Designing a nanobody against a Neisseria elongata periplasmic protein

The target is a periplasmic protein from Neisseria elongata, possibly a single domain of it: MSVGCLLPHAAYATPLQDDLIAIRTAMQAELASDRDYGEMNRQAKTFEERLAILCLQQAEAESIVRHLRQIKMHSKEGRTIRDKMAGSFEKISNIMTVGITVKPEDIPAFSTMAENMKTASRETLAVMREYAELAEKHGVANNK

The starting nanobody, numbered sequentially along its chain: EVQLVESGGGLVQAGGSLRLSCVASGIRLSRFSIAWYRQPPGNERDWVATIDIETIKYADSVKGRFTVSRDNAKNTLYLQMNSLEPEDTATYYCWDNSLGIWGQGTLVTVSS

This is the structural model for those sequences.
């Protein structure tokens, strides 16, 4: 049987591991919603309903940015991935902020916003994949 | 808290089929990239398939035999496995490619 006296900081977590755990905790809290924005938009019948959904999405993106930027980081790599994630959600928020002002008859502006959102969403998924791979590499995955 | 729970594993004869399920809680699967992985006994974990918003991709070893699908209403990811072979024997995991969260796994045993 192993000796029961272990040095706490040497045995358990690095500053990067602590940073990655803090980022995941923040993201889990922010993404706990049961909302399916795609389904909500398919069910929306009026421009006002679609605008309300866009406002919810924008508020969520802003909440994510604010939460991530409040985390105290203890490693350069942790700060880098945190800032990439916050920046990607900030781009999404900025696009939604512009989109809230688009009039329903302005089809070109609507089309431009949709294309910008598609691009920004791909970038966000790529950054989140980068986070997930970093967490796995450094033993922060929840699985064994 | 986000959790992923796999089910549907079991013992099956070669040539048979199984459908695995991965049910999510605390996150909407339709918003993220989710993958299936498998870990054969005594070996490293292998990528099987990924579904994201736009695409589905498969490992070469399973193309044509395995199909990934998603039921957004049930917040569930599926892996339909056909023409199973003994080398498909593994613990199958789903993985949230956004938060780095694994399920606990479901064992598939393919006998000759």
């Amino acid at each position: 049987m192993s000796v029961g006296c272990l040095l706490p900081h040497a045995a358990y977590a690095t500053p990067l591991q602590d940073d990655l755990i803090a980022i995941r905790t923040a993201m889990q809290a922010e993404l706990a919603s049961d909302r399916d924005y795609g389904e909500m938009n398919r069910q929306a019948k009026t421009f006002e309903e679609r605008l309300a959904i866009l406002c919810l999405q924008q508020a969520e993106a802003e909440s994510i940015v604010r939460h991530l930027r409040q985390i105290k980081m203890h490693s350069k790599e942790g700060r880098t991935i945190r800032d990439k994630m916050a920046g990607s959600f900030e781009k999404i928020s900025n696009i939604m902020t512009v989109g809230i002002t688009v009039k329903p008859e302005d089809i070109p502006a609507f089309s431009t916003m949709a294309e910008n959102m598609k691009t920004a969403s791909r970038e966000t998924l790529a950054v989140m994949r980068e986070y997930a791979e970093l967490a796995e590499k450094h033993g922060v995955a929840n699985n064994k | 808290e986000v959790q992923l729970v796999e089910s549907g594993g079991g013992l099956v004869q070669a040539g048979g089929s199984l459908r695995l399920s991965c049910v999510a809680s605390g996150i909407r699967l339709s918003r993220f990239s989710i993958a299936w992985y498998r870990q054969p006994p005594g070996n490293e974990r292998d990528w099987v398939a990924t579904i994201d918003i736009e695409t589905i991709k498969y490992a070469d070893s399973v193309k044509g035999r395995f199909t990934v699908s998603r039921d957004n209403a049930k917040n569930t990811l599926y892996l339909q496995m056909n023409s199973l072979e003994p080398e498909d024997t593994a613990t199958y995991y789903c993985w949230d490619n956004s938060l780095g969260i694994w399920g606990q796994g479901t064992l598939v045993t393919v006998s000759s």

All structures and binding effects here are computed predictions, not experimental measurements.

Problem: What does R28K+S33N do to the starting design? In the binder's CDR1, R28 rests against target D34, and S33 grazes target L125.

Solution: The variant is predicted to bind far worse, and the model cannot place it reliably. Lysine keeps arginine's charge but lacks its broad, flat tip. That may matter, though S33N could equally be responsible.

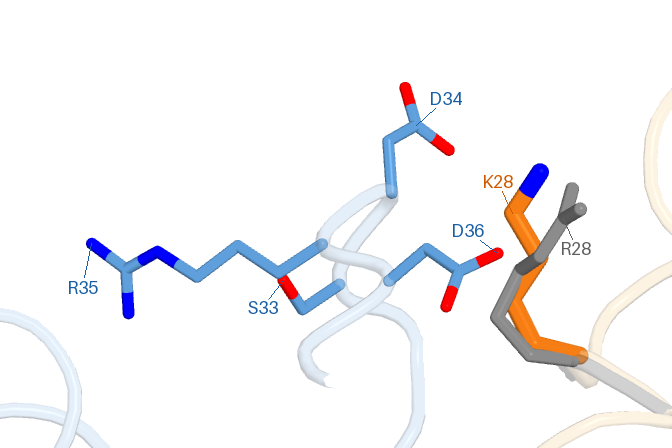
R28K near target S33, D34, R35 and D36, with the old side chain gray, the new one orange and target residues blue. These views use one predicted model apiece and draw its polar contacts as dashes; a bond that most other predictions lack is treated as absent in the text.

Problem: How does G100A fare? Binder G100, in CDR3, hydrogen-bonds through its backbone to target R24.

Solution: Predicted affinity is higher, and this becomes the parent, the design that subsequent mutations build on. A100 meets target A132 and A141 and forms a backbone-to-backbone hydrogen bond with target N142. Binder W95 gains contact with target E136 and A141, while CDR3 loosens its hold on R24. The added methyl group probably fills a small nonpolar space and settles the loop.

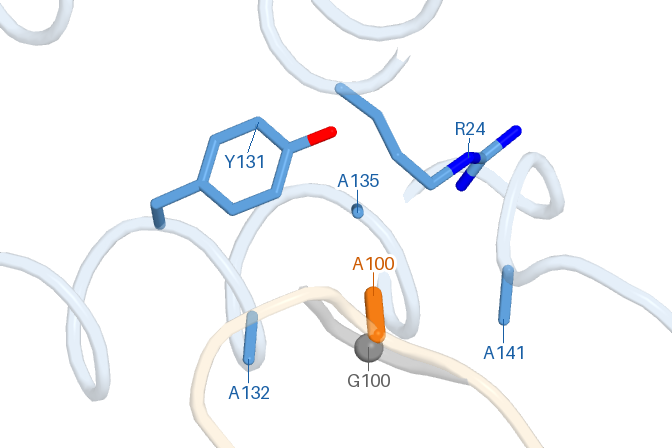
G100A with target R24, Y131, A132, A135 and A141.

Problem: What about E54D+N97R? Binder E54, in CDR2, forms a salt bridge with target R122, and N97, in CDR3, lies against target R129.

Solution: It ranks far lower than the parent. D54 keeps the salt bridge and R97 adds one with target E133, but R97 also brings positive charge close to R129. Repulsion is a plausible cause, although the shorter acid at 54 may contribute.

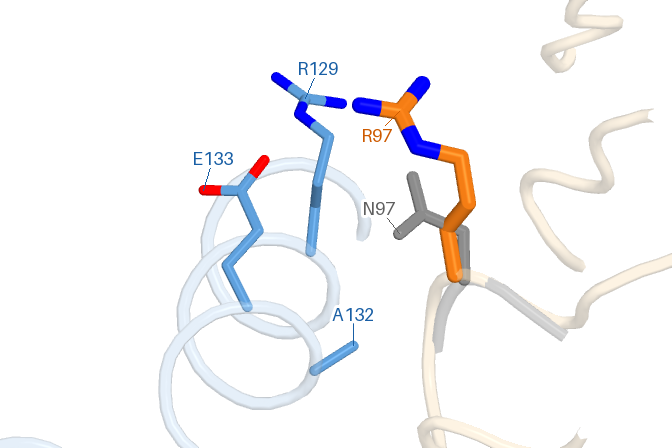
N97R with target R129, A132 and E133.

Problem: What follows from R28E+E54D? In the parent, binder R28 touches target D34 and R35 and forms a salt bridge with D34, while E54 pairs with target R122.

Solution: By the model, binding is much less likely, and no dependable pose emerges. Reversing the charge beside D34 could turn attraction into repulsion, but this round does not separate that from E54D.

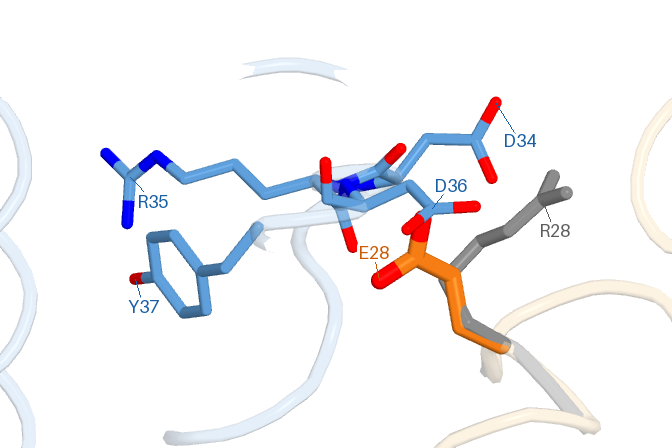
R28E, overlaid on the parent's pose, with target D34, R35, D36 and Y37.

Problem: How does R31K+I101G compare? Binder R31, in CDR1, lies against target Y37 and forms a salt bridge with target E60. I101, in CDR3, touches target N142.

Solution: The pair is predicted to be very harmful, leaving the binder's position uncertain. Lysine may suit the aromatic ring and the acid less well than arginine, or glycine may make CDR3 too flexible.

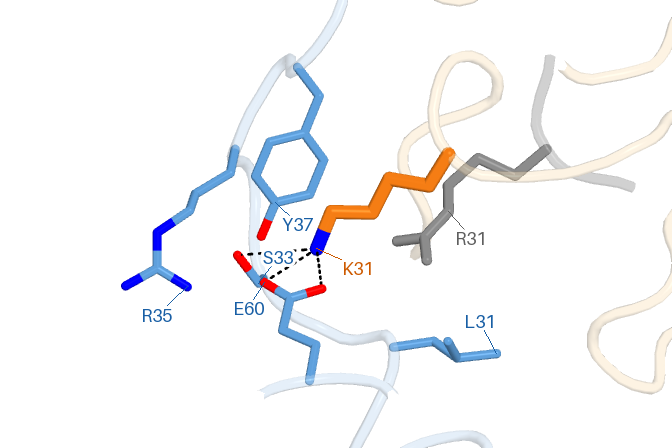
R31K with target L31, S33, R35, Y37 and E60.

Problem: What is the effect of S30D+T55G? Binder S30, in CDR1, brushes target D36, and T55, in CDR2, makes no lasting target contact.

Solution: This variant ranks higher and becomes the parent. Its own contacts do not explain why: D30 sits near the like-charged D36, and G55 has no steady partner. Elsewhere, binder F32 gains contact with target F89, and binder L99 with target R24, so a shift in the loops may be involved.

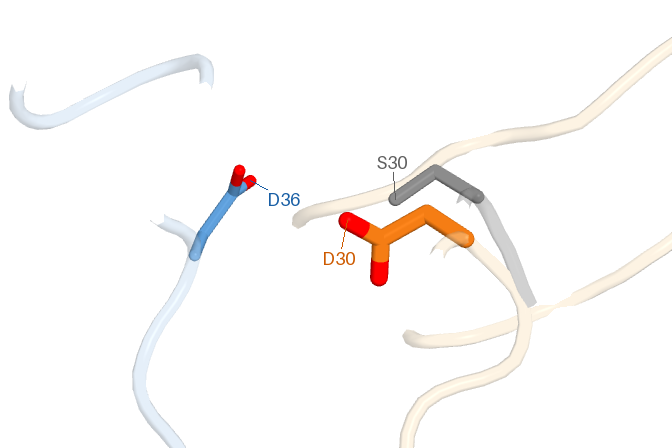
S30D with target D36.

Problem: What happens with N97E? Binder N97 still rests against target R129.

Solution: The mutation is predicted to be harmless but no improvement, so the parent stays. E97 forms a salt bridge with R129, while binder D52 loses its own bridge to that arginine. Trading one partner for another probably leaves little net gain.

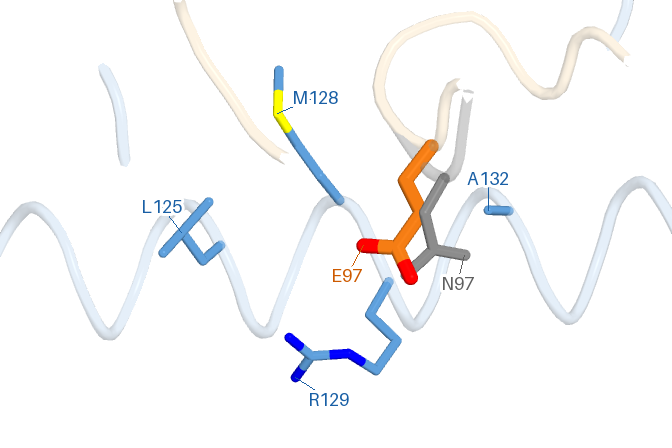
N97E with target L125, M128, R129 and A132.

Problem: What does S98A change? Binder S98, in CDR3, sits against target M128.

Solution: Predicted affinity is lower. A98 only skims target M128 and Y131, and binder A100 trades contact with target A141 for Y131. Serine's hydroxyl may help maintain the local fit or the loop's shape.

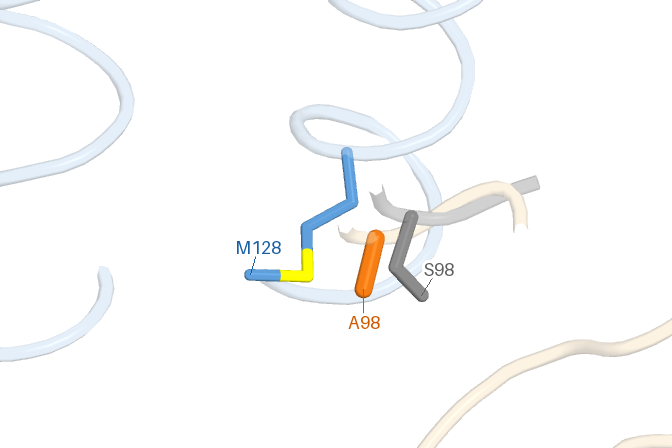
S98A with target M128.

Problem: How does I53L fare? Binder I53, in CDR2, lightly touches target S121 and L125.

Solution: It ranks about level with the parent and is not kept. Leucine makes fuller contact with both residues, yet this stretch of helix seems to accept either branched, nonpolar shape.

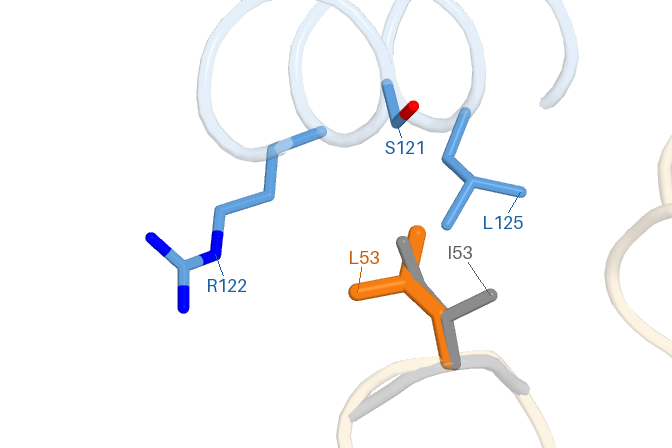
I53L with target S121, R122 and L125.

Problem: What comes of R31L+F32M? Binder R31 engages target Y37 and E60, and its neighbor F32 nestles against target L31, F89 and M128.

Solution: The model expects far worse binding and finds no trustworthy arrangement. Leucine cannot form the salt bridge, and methionine replaces a rigid ring with a flexible chain. Either loss could account for the result.

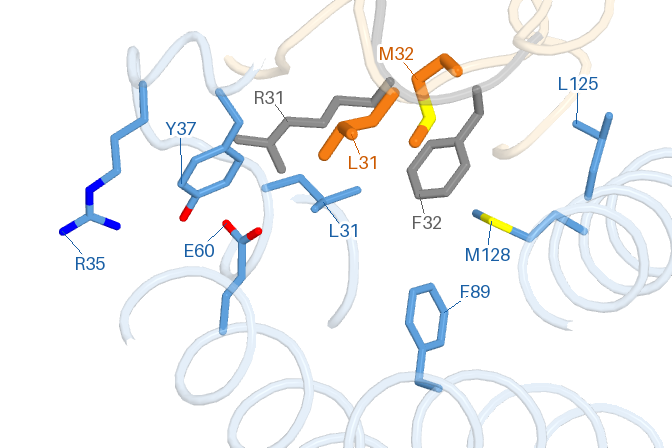
R31L+F32M with target L31, R35, Y37, E60, F89, L125 and M128.

Problem: What does S98F do? Binder S98 is a small polar residue touching target M128.

Solution: The mutation is predicted to be very harmful. F98 reaches target M27, L31, F89 and M128, but binder F32 loses contact with M128. The new ring probably competes with F32 for the same patch. Since alanine also ranks lower, serine's size and hydroxyl may both matter.

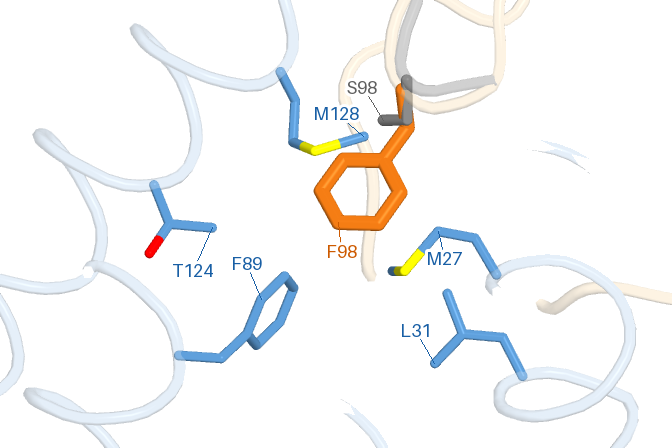
S98F with target M27, L31, F89, T124 and M128.

Problem: What about G26D+A100M? Binder G26, in CDR1, grazes target Q28, L31 and A32, while A100 fits against target A132 and A141.

Solution: The variant ranks much lower, with no reliable placement. Methionine may overfill the space that suits alanine, or aspartate may disturb a loop that needs glycine's flexibility.

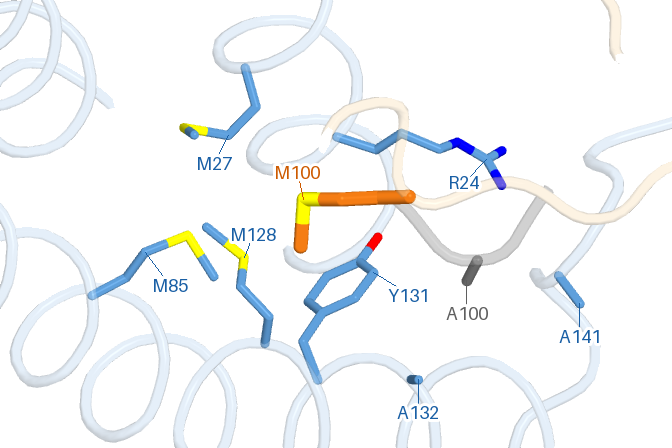
A100M with target R24, M27, M85, M128, Y131, A132 and A141.

Problem: How does I27M+W95Y compare? Binder I27, in CDR1, touches target L31, and W95, in CDR3, lies against target A132 and A141.

Solution: It is predicted to bind better and becomes the parent. M27 keeps the L31 contact, Y95 hydrogen-bonds to target E136, and binder V2 gains a backbone hydrogen bond to target Q28. Tyrosine's hydroxyl is a natural partner for an acid, but neither mutation is tested alone.

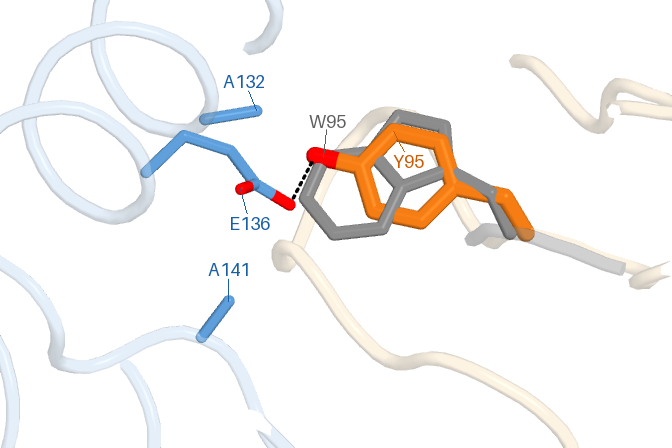
W95Y with target A132, E136 and A141.

Problem: What results from S98F+L99F? In the binder's CDR3, S98 touches target M128, and L99 rests on target R24 and M27.

Solution: Predicted affinity is far lower. F98 meets target L125 and M128, and F99 spreads across target R24, M27, Q28 and M128. However, binder V2, M27 and R28 lose their contacts with target Q28 (the hydrogen bond), L31 and D36, respectively. The rings may displace CDR1. S98F alone already ranks far lower, so the role of L99F is unclear.

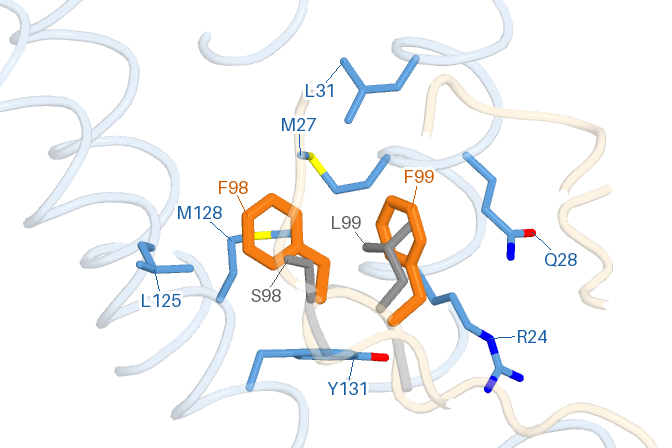
S98F+L99F with target R24, M27, Q28, L31, L125, M128 and Y131.

Problem: How does L99Y+A100V fare? Binder L99 touches target R24 and M27. A100 contacts target A132 and A141 and shares a backbone hydrogen bond with target N142.

Solution: By the model, it is much less likely to bind, and its pose is unresolved. Both side chains grow, so crowding is plausible at either position.

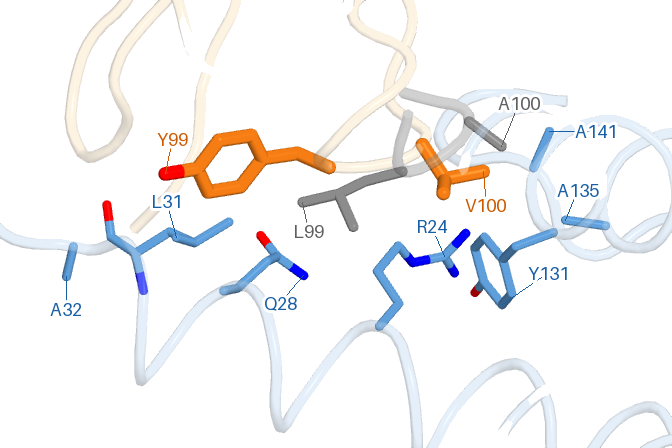
L99Y+A100V, overlaid on the parent's pose, with target R24, Q28, L31, A32, Y131, A135 and A141.

The best design carries I27M+S30D+T55G+W95Y+G100A and ranks far higher than the start, with a confidently modelled interface: EVQLVESGGGLVQAGGSLRLSCVASGMRLDRFSIAWYRQPPGNERDWVATIDIEGIKYADSVKGRFTVSRDNAKNTLYLQMNSLEPEDTATYYCYDNSLAIWGQGTLVTVSS

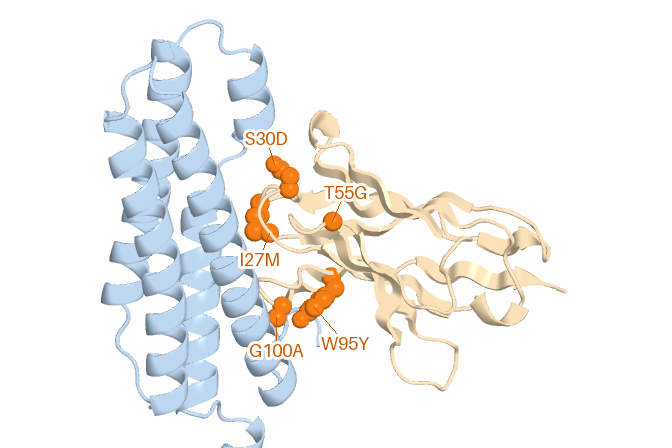
The final complex, with the target pale blue, the binder pale orange and side chains that differ from the start as orange spheres.

For this target, the predictions favor a compact CDR3: serine at binder position 98 against target M128, leucine at 99 against target R24 and M27, and alanine at 100 against target A132 and A141. Alanine's advantage over glycine is the only gain traced to a single mutation. Binder Y95 and framework W102 supply hydrogen bonds to target E136, while nonpolar binder M27 and F32 cover target L31, with F32 also reaching F89 and L125. Position 53 accepts isoleucine or leucine.

Around this core, the favored design pairs binder R28 with the target's acidic D34–D36 loop, and binder R31, D52 and E54 with target E60, R129 and R122, respectively. The predictions argue against phenylalanine or alanine at 98. Less certainly, because these mutations come in pairs, they discourage extra bulk at 99 and 100, positive charge at 97, a shorter acid at 54, and replacing R28, R31 or F32. Extra contacts offer little when they displace ones the binder already makes.